The binder covers a surface formed by two helices of an Smr domain-containing protein from Verrucomicrobiota, where exposed leucines lie among charged side chains, mostly arginine and lysine.

Target sequence: MGQLDQRSGHSLSAATVALVRVINLELGLPTVDEARRRLLAQIQAARRDKVRLLKVIHGWGSSGQGGTLGPAIRKSLRLRLKEGTAVRIVPGERFSTDTLEGRELLRRYPSLRSDCDLNRANPGITWVELAP

Starting minibinder, 87 residues: NEEGLNEEEKEELSKEGIRELRKLKKEYKKGLDKEETIKKLAKLSVKYSKNFPVIVFIENMLDEEPPFSEEEIDKLFKIVKKIKKKQ

Predicted starting complex, target first:
Amino acid sequence: MGQLDQRSGHSLSAATVALVRVINLELGLPTVDEARRRLLAQIQAARRDKVRLLKVIHGWGSSGQGGTLGPAIRKSLRLRLKEGTAVRIVPGERFSTDTLEGRELLRRYPSLRSDCDLNRANPGITWVELAP
Amino acid sequence: NEEGLNEEEKEELSKEGIRELRKLKKEYKKGLDKEETIKKLAKLSVKYSKNFPVIVFIENMLDEEPPFSEEEIDKLFKIVKKIKKKQ
């Protein structure tokens, strides 16, 4: 009766590996310019690697930079929607089983049901779904 | 068309693009109107698009005062696409 195995804890195919990547833009207490350069590079790398979903960690209001990083990064991410490299953005405040955006994200990416930020209204993160 | 450029030549073109962007930002701070600024920014970003992604030029203007509206940024992207289509 060891069938719990294959569906929950063991991926046997590289093709089924989750296409979710975490990008932490707060590391090293960067300036907005430095973080934006890192964001560009990491989006480019993610697209080359066929990653579909990014968890962007940018903080909100408590860094040594006076709290400008989070809002600035969200502006940059909205720009990617206009450019077309991002197709959907879900801010941490909306990452919930009680919002349409959150439920749709969970439907497309079921593994996010175990993410530590679900239903936490964490303003320091933003989910970004990349265009194919 | 520019594939024969070495790293030094590419770096110099990158520096030129940055200098022109800084000049445009100064003009905007001195009162260049938004519509003219948008036109110039679009042309500049396309001119240096082989050195920098277009989005880099636009991001550098996001925090300038007075701020650009969502509609103004949409107009900017439309102009960029129009210029690229003529090439």
């Amino acid at each position: 009766m060891g069938q719990l195995d294959q569906r929950s804890g063991h991926s046997l195919s590289a093709a089924t590996v989750a296409l979710v990547r975490v990008i932490n833009l707060e590391l090293g207490l960067p300036t907005v310019d430095e973080a934006r350069r890192r964001l560009l590079a990491q989006i480019q790398a993610a697209r080359r690697d066929k990653v579909r979903l990014l968890k962007v960690i940018h903080g909100w209001g408590s860094s040594g930079q006076g709290g400008t990083l989070g809002p600035a990064i969200r502006k940059s991410l909205r720009l990617r929607l206009k450019e077309g490299t991002a197709v959907r953005i879900v801010p941490g405040e909306r990452f919930s089983t009680d919002t349409l955006e959150g439920r749709e994200l969970l439907r497309r990416y079921p593994s996010l049901r175990s993410d530590c930020d679900l239903n936490r209204a964490n303003p320091g993160i933003t989910w970004v779904e990349l265009a194919p | 068309n520019e594939e024969g450029l070495n790293e030094e030549e590419k770096e110099e073109l990158s520096k030129e693009g940055i200098r022109e962007l800084r000049k445009l930002k100064k003009e905007y701070k001195k009162g260049l109107d938004k519509e003219e600024t948008i036109k110039k920014l679009a042309k500049l970003s396309v001119k240096y698009s082989k050195n920098f992604p277009v989005i880099v030029f636009i991001e550098n203007m996001l925090d300038e005062e007075p701020p650009f509206s969502e509609e103004e940024i949409d107009k900017l992207f439309k102009i960029v696409k129009k210029i690229k289509k003529k090439q």

Every structure and every effect on binding here is a computational judgment rather than a measurement. Each candidate makes substitutions in the incumbent, the best design so far. Substituted residues belong to the binder, and the partners they touch belong to the target.

Problem: In binder helix 3, Pro53 rests against the target's Leu40; in helix 4, Asp74 forms a salt bridge with Lys82. Would you expect Pro53Glu with Asp74Ile to loosen the binder's hold?

Solution: Yes, the predicted hold loosens greatly. No reliable bound arrangement emerges, perhaps because a charge now faces leucine while Lys82 loses a partner.

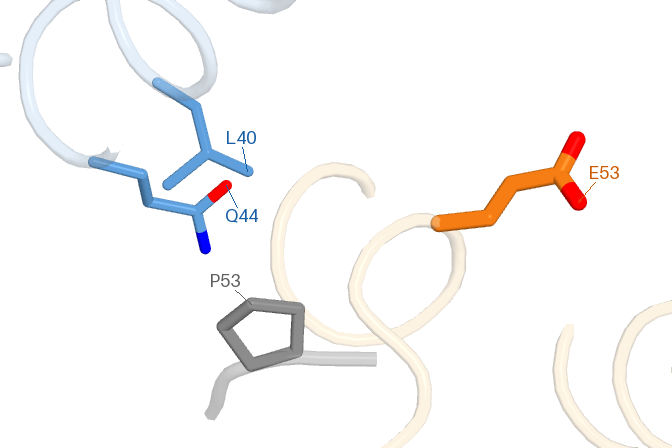
Pro53Glu overlaid on the incumbent's pose, with the old side chain gray, the new orange, and target Leu40 and Gln44 blue. Throughout, dashed lines are the polar contacts of just the one model drawn; the text counts only contacts that most of the models share.

Problem: In helix 3, Ile55 touches Leu79, Arg80 and Glu83. Glu59 touches Arg36 and Leu79, hydrogen-bonds to Ser76 and pairs with Arg80. With Ile55Val and Glu59Asp, would binding get stronger?

Solution: No, it is predicted to weaken sharply. Both side chains keep their chemistry but lose a carbon, so reach may matter.

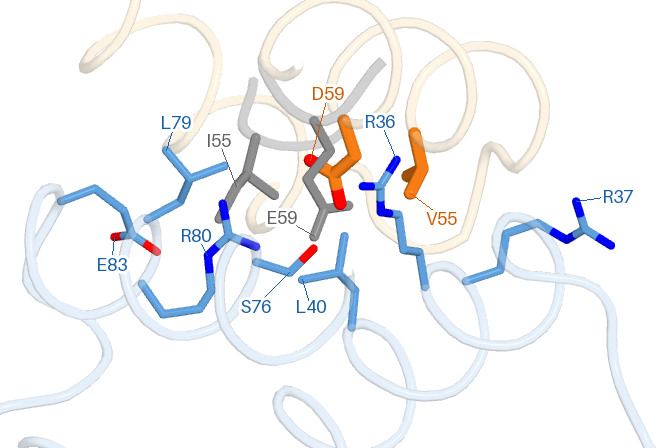
Glu59Asp and Ile55Val near target Arg36, Ser76, Leu79 and Arg80.

Problem: Asp63 in helix 3 forms salt bridges with Arg36 and Lys75, and Ile73 in helix 4 leans on Lys82. What is the expected effect of Asp63Ser with Ile73Val?

Solution: Binding is expected to diminish greatly. Two smaller side chains plausibly cover less of the target.

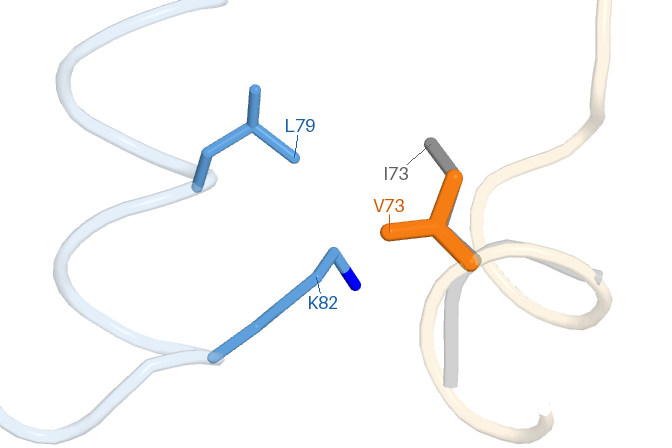
Ile73Val near target Leu79 and Lys82.

Problem: Ile55 and helix 4's Phe77 both touch Leu79 and Glu83, and Phe77 also meets Lys82. Does Ile55Asp with Phe77Arg make a better binder?

Solution: No, a far worse one by prediction. Burying charges around Leu79 is probably costly.

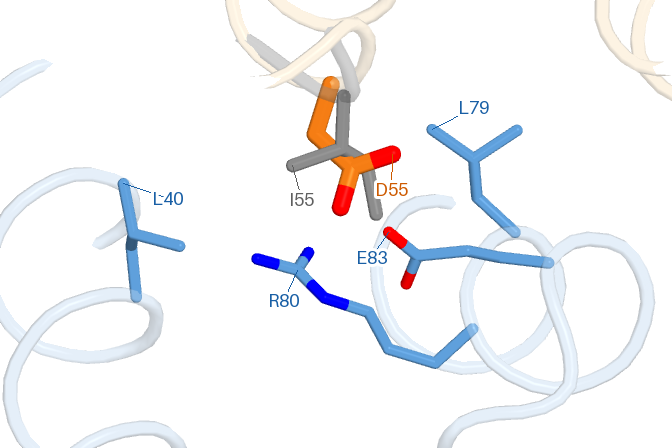
Ile55Asp overlaid on the incumbent's pose near target Leu79, Arg80 and Glu83.

Problem: Ile58 in helix 3 touches Leu79, and Glu70 in helix 4 pairs with Lys82. Would you expect Ile58Trp with Glu70Met to loosen the hold?

Solution: Yes, the modelled hold loosens severely. Tryptophan may crowd Leu79, and methionine cannot form a salt bridge.

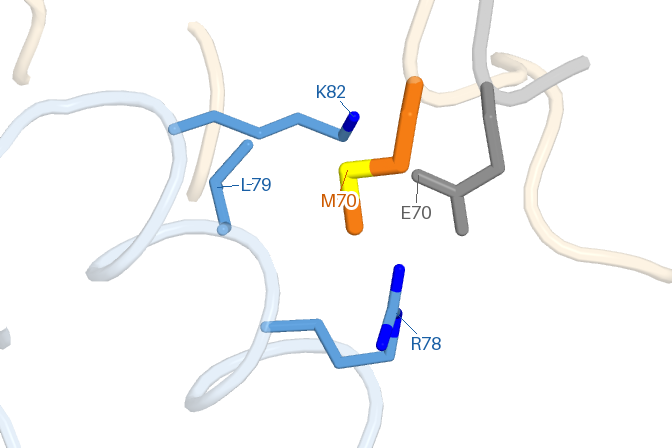
Glu70Met overlaid on the incumbent's pose near target Arg78 and Lys82.

Problem: Leu62 in helix 3 lies against Lys75, and Phe77 against Leu79, Lys82 and Glu83. With Leu62Val and Phe77His, would binding strengthen?

Solution: No, computed binding falls steeply. A shorter branch and a smaller, polar ring likely offer too little nonpolar surface.

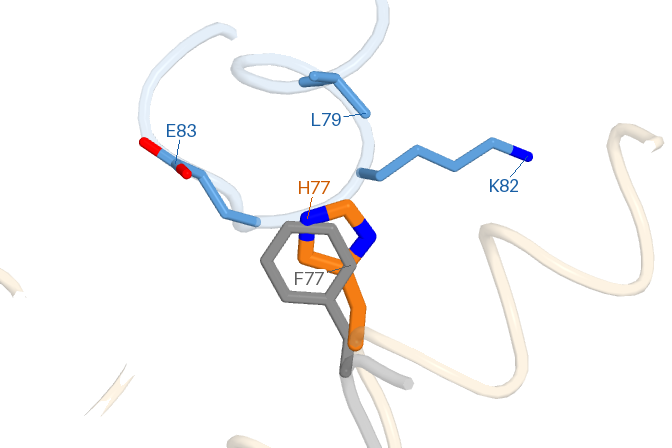
Phe77His near target Leu79, Lys82 and Glu83.

Problem: Glu59 pairs with Arg80, and Glu70 with Lys82. What should Glu59Val with Glu70Gln do?

Solution: Much weaker binding is expected. Removing two negative charges probably suits this basic surface poorly.

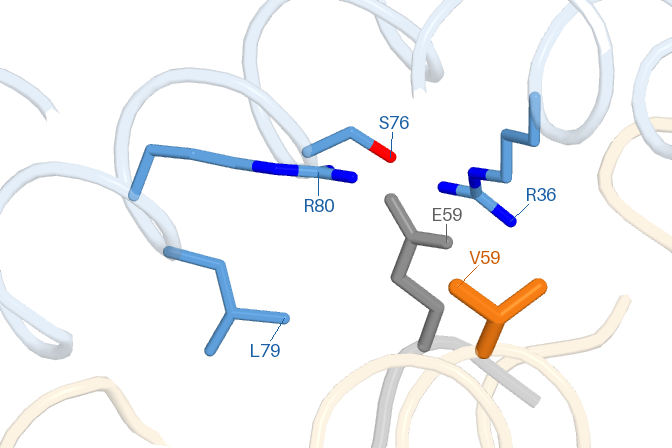
Glu59Val overlaid on the incumbent's pose near target Arg36, Ser76 and Arg80.

Problem: Asp63 bridges Arg36 and Lys75, while Glu70 reaches Lys82. Does Asp63Tyr with Glu70Asp improve the binder?

Solution: No, it is predicted to be far worse. With no dependable placement on the target, contacts cannot explain why.

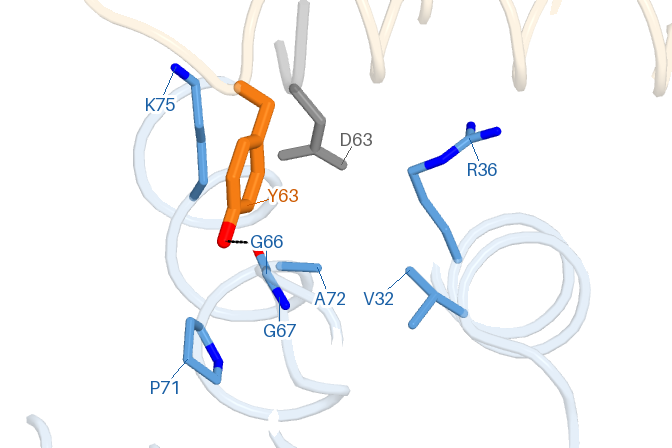
Asp63Tyr near target Arg36, Ala72 and Lys75.

Problem: Glu70 meets Lys82 with its charge, and Phe77 with its ring. Would you expect Glu70Leu with Phe77Leu to loosen the hold?

Solution: Yes, the predicted loss is large. Leucine supplies neither a charge nor a flat face, and either could matter.

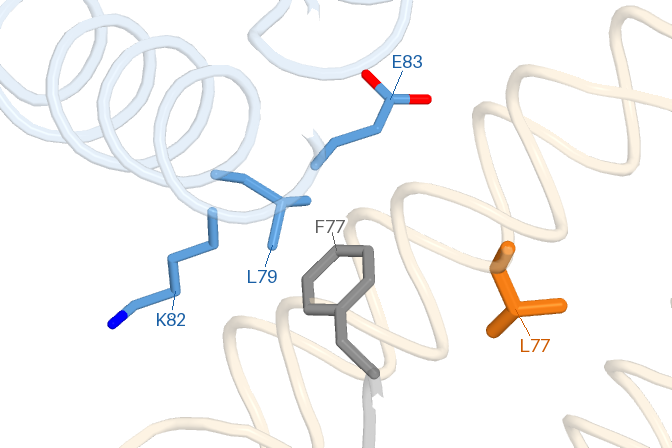
Phe77Leu overlaid on the incumbent's pose near target Leu79, Lys82 and Glu83.

Problem: Ile55 and Phe77 share the partners Leu79 and Glu83. If the binder carried Ile55Asp and Phe77Ile, would binding get stronger?

Solution: No, modelled binding is far weaker. Aspartate may be repelled by Glu83, and isoleucine may fill the ring's space poorly.

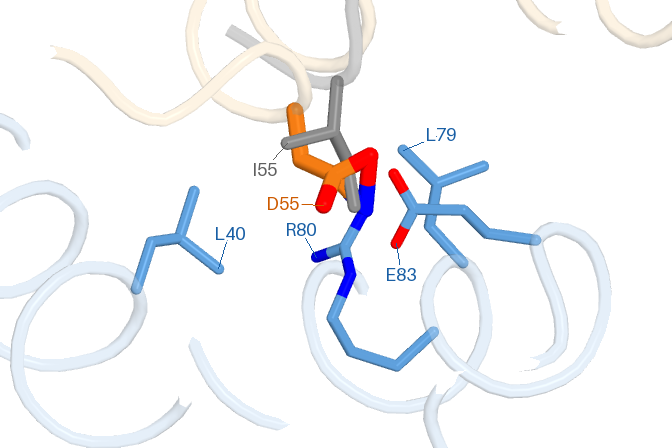
Ile55Asp near target Leu40, Leu79, Arg80 and Glu83.

Problem: Asp63 pairs with Arg36 and Lys75, and Glu70 with Lys82. What is the expected effect of Asp63Glu with Glu70Pro?

Solution: Binding is expected to drop sharply. Position 63 keeps its charge, but proline removes one and may disturb helix 4.

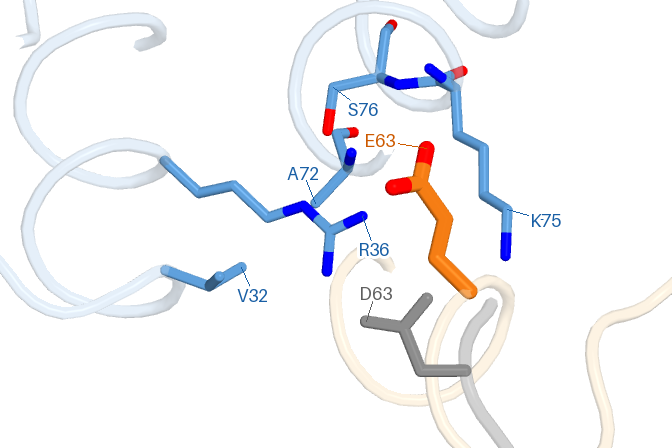
Asp63Glu overlaid on the incumbent's pose near target Arg36 and Lys75.

Problem: Val56 in helix 3 only grazes Leu40, while Phe77 covers Leu79, Lys82 and Glu83. Does Val56Leu with Phe77Gly make a better binder?

Solution: No, a much poorer one as computed. Glycine removes the ring and may also destabilize the helix.

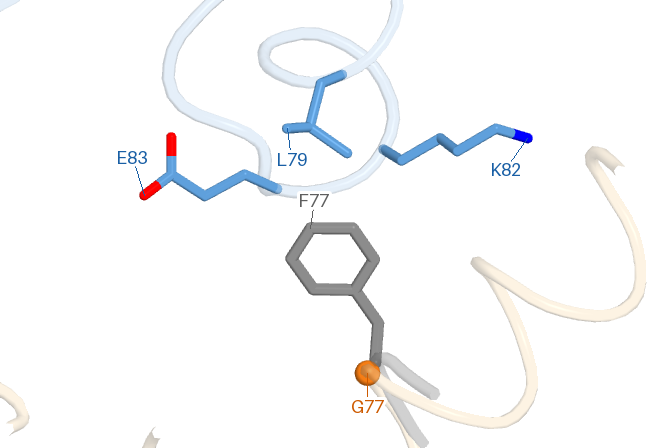
Phe77Gly overlaid on the incumbent's pose near target Leu79, Lys82 and Glu83.

Problem: Val56 brushes Leu40, and Glu59 makes polar contacts with Ser76 and Arg80. Would you expect Val56Ile with Glu59Asp to loosen the hold?

Solution: Yes, the predicted hold is far looser, so the starting design remains the incumbent. This second loss involving Asp59 suggests that glutamate's length matters, though neither candidate isolates it.

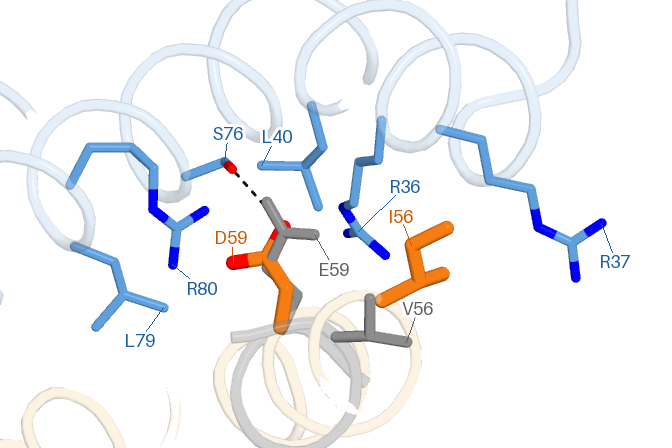
Glu59Asp and Val56Ile near target Arg36, Leu40, Ser76 and Arg80.

Problem: Ser45 in helix 2 has no lasting target contact, and Glu70 pairs with Lys82. With Ser45Tyr and Glu70Asp, would binding get stronger?

Solution: Yes, predicted binding strengthens, and both substitutions enter the incumbent. Tyr45 hydrogen-bonds to Arg80 and Glu83, while Asp70 pairs with Arg78. The binder shifts: its Phe52 settles against Leu40, Ala41 and Gln44, Pro53 leaves Leu40, and Ile55 leaves Leu79 and Arg80. Tyrosine plausibly spans a gap that serine cannot, but the credit belongs to the pair.

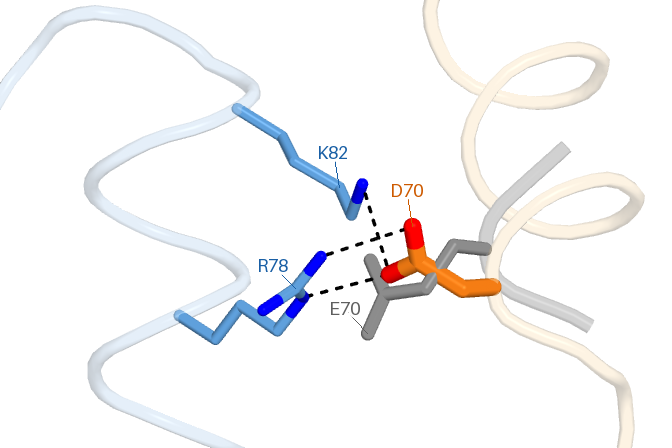
Glu70Asp near target Arg78 and Lys82.

Problem: Lys50, in a loop, makes no consistent contact, and Asp63 bridges Arg36 and Lys75. What should Lys50Leu with Asp63Trp do?

Solution: They are expected to enhance binding, and both are carried forward. Leu50 touches Gln44, and Trp63 lies against Arg36, Lys75 and Leu79. Binder Phe52 gains Arg37 and binder Lys81 gains Glu83, while Glu59 loses its Arg36 packing and Ser76 hydrogen bond, and Phe77 leaves Leu79. Arginine and lysine have long hydrocarbon stems, and covering them with a broad ring may repay the lost salt bridges.

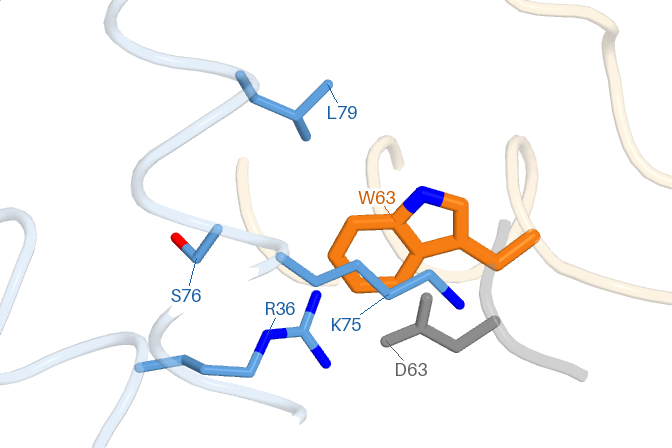
Asp63Trp near target Arg36, Lys75 and Leu79.

Problem: Pro53 now touches Arg37, and Phe77 touches Lys82 and Glu83. Does Pro53His with Phe77Ala make a better binder?

Solution: No, the prediction is far worse, with no trustworthy bound structure. Alanine probably leaves a gap, and histidine may fit poorly beside Arg37.

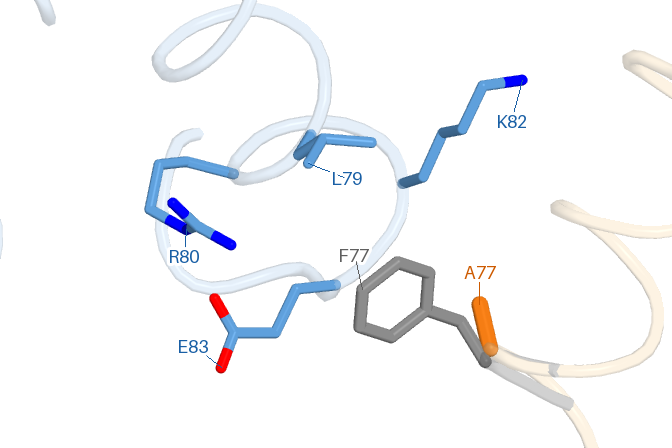
Phe77Ala overlaid on the incumbent's pose near target Lys82 and Glu83.

Problem: Asn60 in helix 3 hydrogen-bonds to Asp33 and Arg36, and Phe77 rests on Lys82 and Glu83. Would you expect Asn60Trp with Phe77Tyr to loosen the hold?

Solution: Yes, the modelled hold loosens. Trp60 touches both old partners but hydrogen-bonds only to Asp33. Tyr77 adds contact with Leu79 and a hydrogen bond to Arg80. However, binder Tyr45 loses its Arg80 bond and Glu83 packing, and Val56 loses Asp33. The two tyrosines may compete for Arg80.

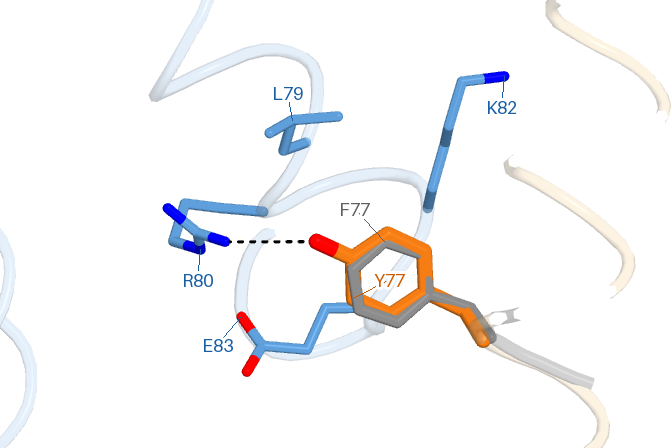
Phe77Tyr near target Leu79, Arg80, Lys82 and Glu83.

Problem: Phe52 in helix 3 covers Arg37, Leu40, Ala41 and Gln44, while Asn60 bonds to Asp33 and Arg36. With Phe52Ile and Asn60Asp, would binding strengthen?

Solution: No, predicted binding stays about the same, and the incumbent stands. Ile52 keeps the same partners, and Asp60 forms a salt bridge with Arg36. Hydrogen bonds appear from Val56's backbone to Arg36 and from Glu59 to Ser76, which Trp63 now touches too. Meanwhile Leu50 loses Gln44, Pro53 loses Arg37 and Val56 loses Asp33, so gains and losses may cancel.

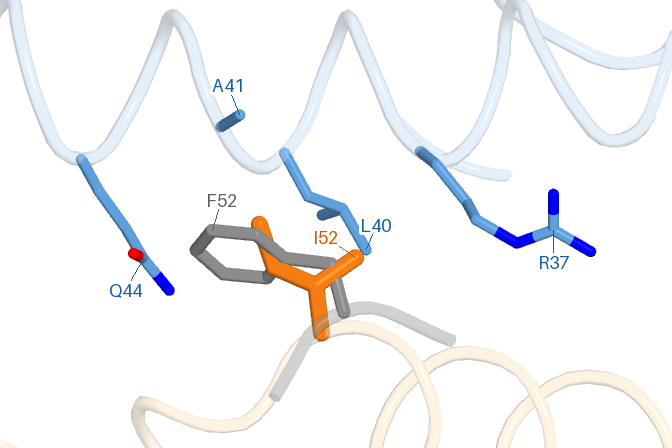
Phe52Ile near target Arg37, Leu40, Ala41 and Gln44.

The best design overall carries Ser45Tyr, Lys50Leu, Asp63Trp and Glu70Asp. It is predicted to bind far better than the start, with a confidently modelled interface.

Final sequence: NEEGLNEEEKEELSKEGIRELRKLKKEYKKGLDKEETIKKLAKLYVKYSLNFPVIVFIENMLWEEPPFSDEEIDKLFKIVKKIKKKQ

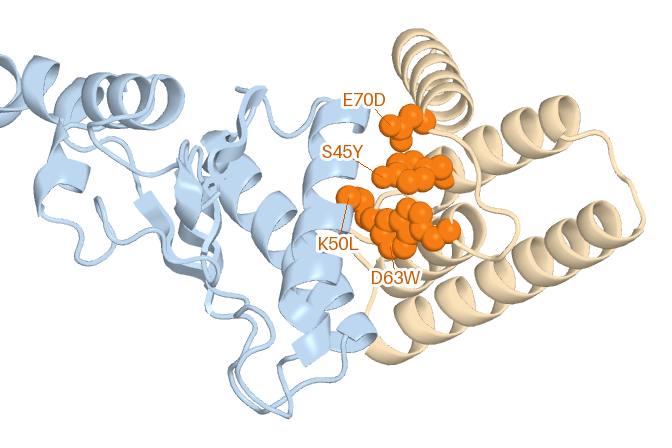
The final complex, with the target pale blue, the binder pale orange and the substituted side chains as orange spheres.

What does this target want? The predictions favor broad side chains laid over its leucines and the stems of its charged residues: binder Trp63 across Arg36, Lys75 and Leu79, and Phe77 against Lys82 and Glu83. Nonpolar Leu50, Phe52, Pro53, Ile55 and Val56 cover the target helix from Asp33 to Gln44.

They also favor polar groups that reach their partners: Tyr45 to Arg80 and Glu83, Glu59 to Arg36 and Arg80, and Asn60 to Asp33 and Arg36. Binder Ile73, Asp74 and Lys81 surround target Lys82 with packing, a salt bridge and a hydrogen bond to its backbone. Isoleucine at 52 together with aspartate at 60 appears tolerated, and Asp70 is not among the final contacts.

The predictions argue against shortening or neutralizing Glu59, putting an acid at position 55, and replacing Phe77. Since every candidate changes two residues, each of these preferences remains an inference.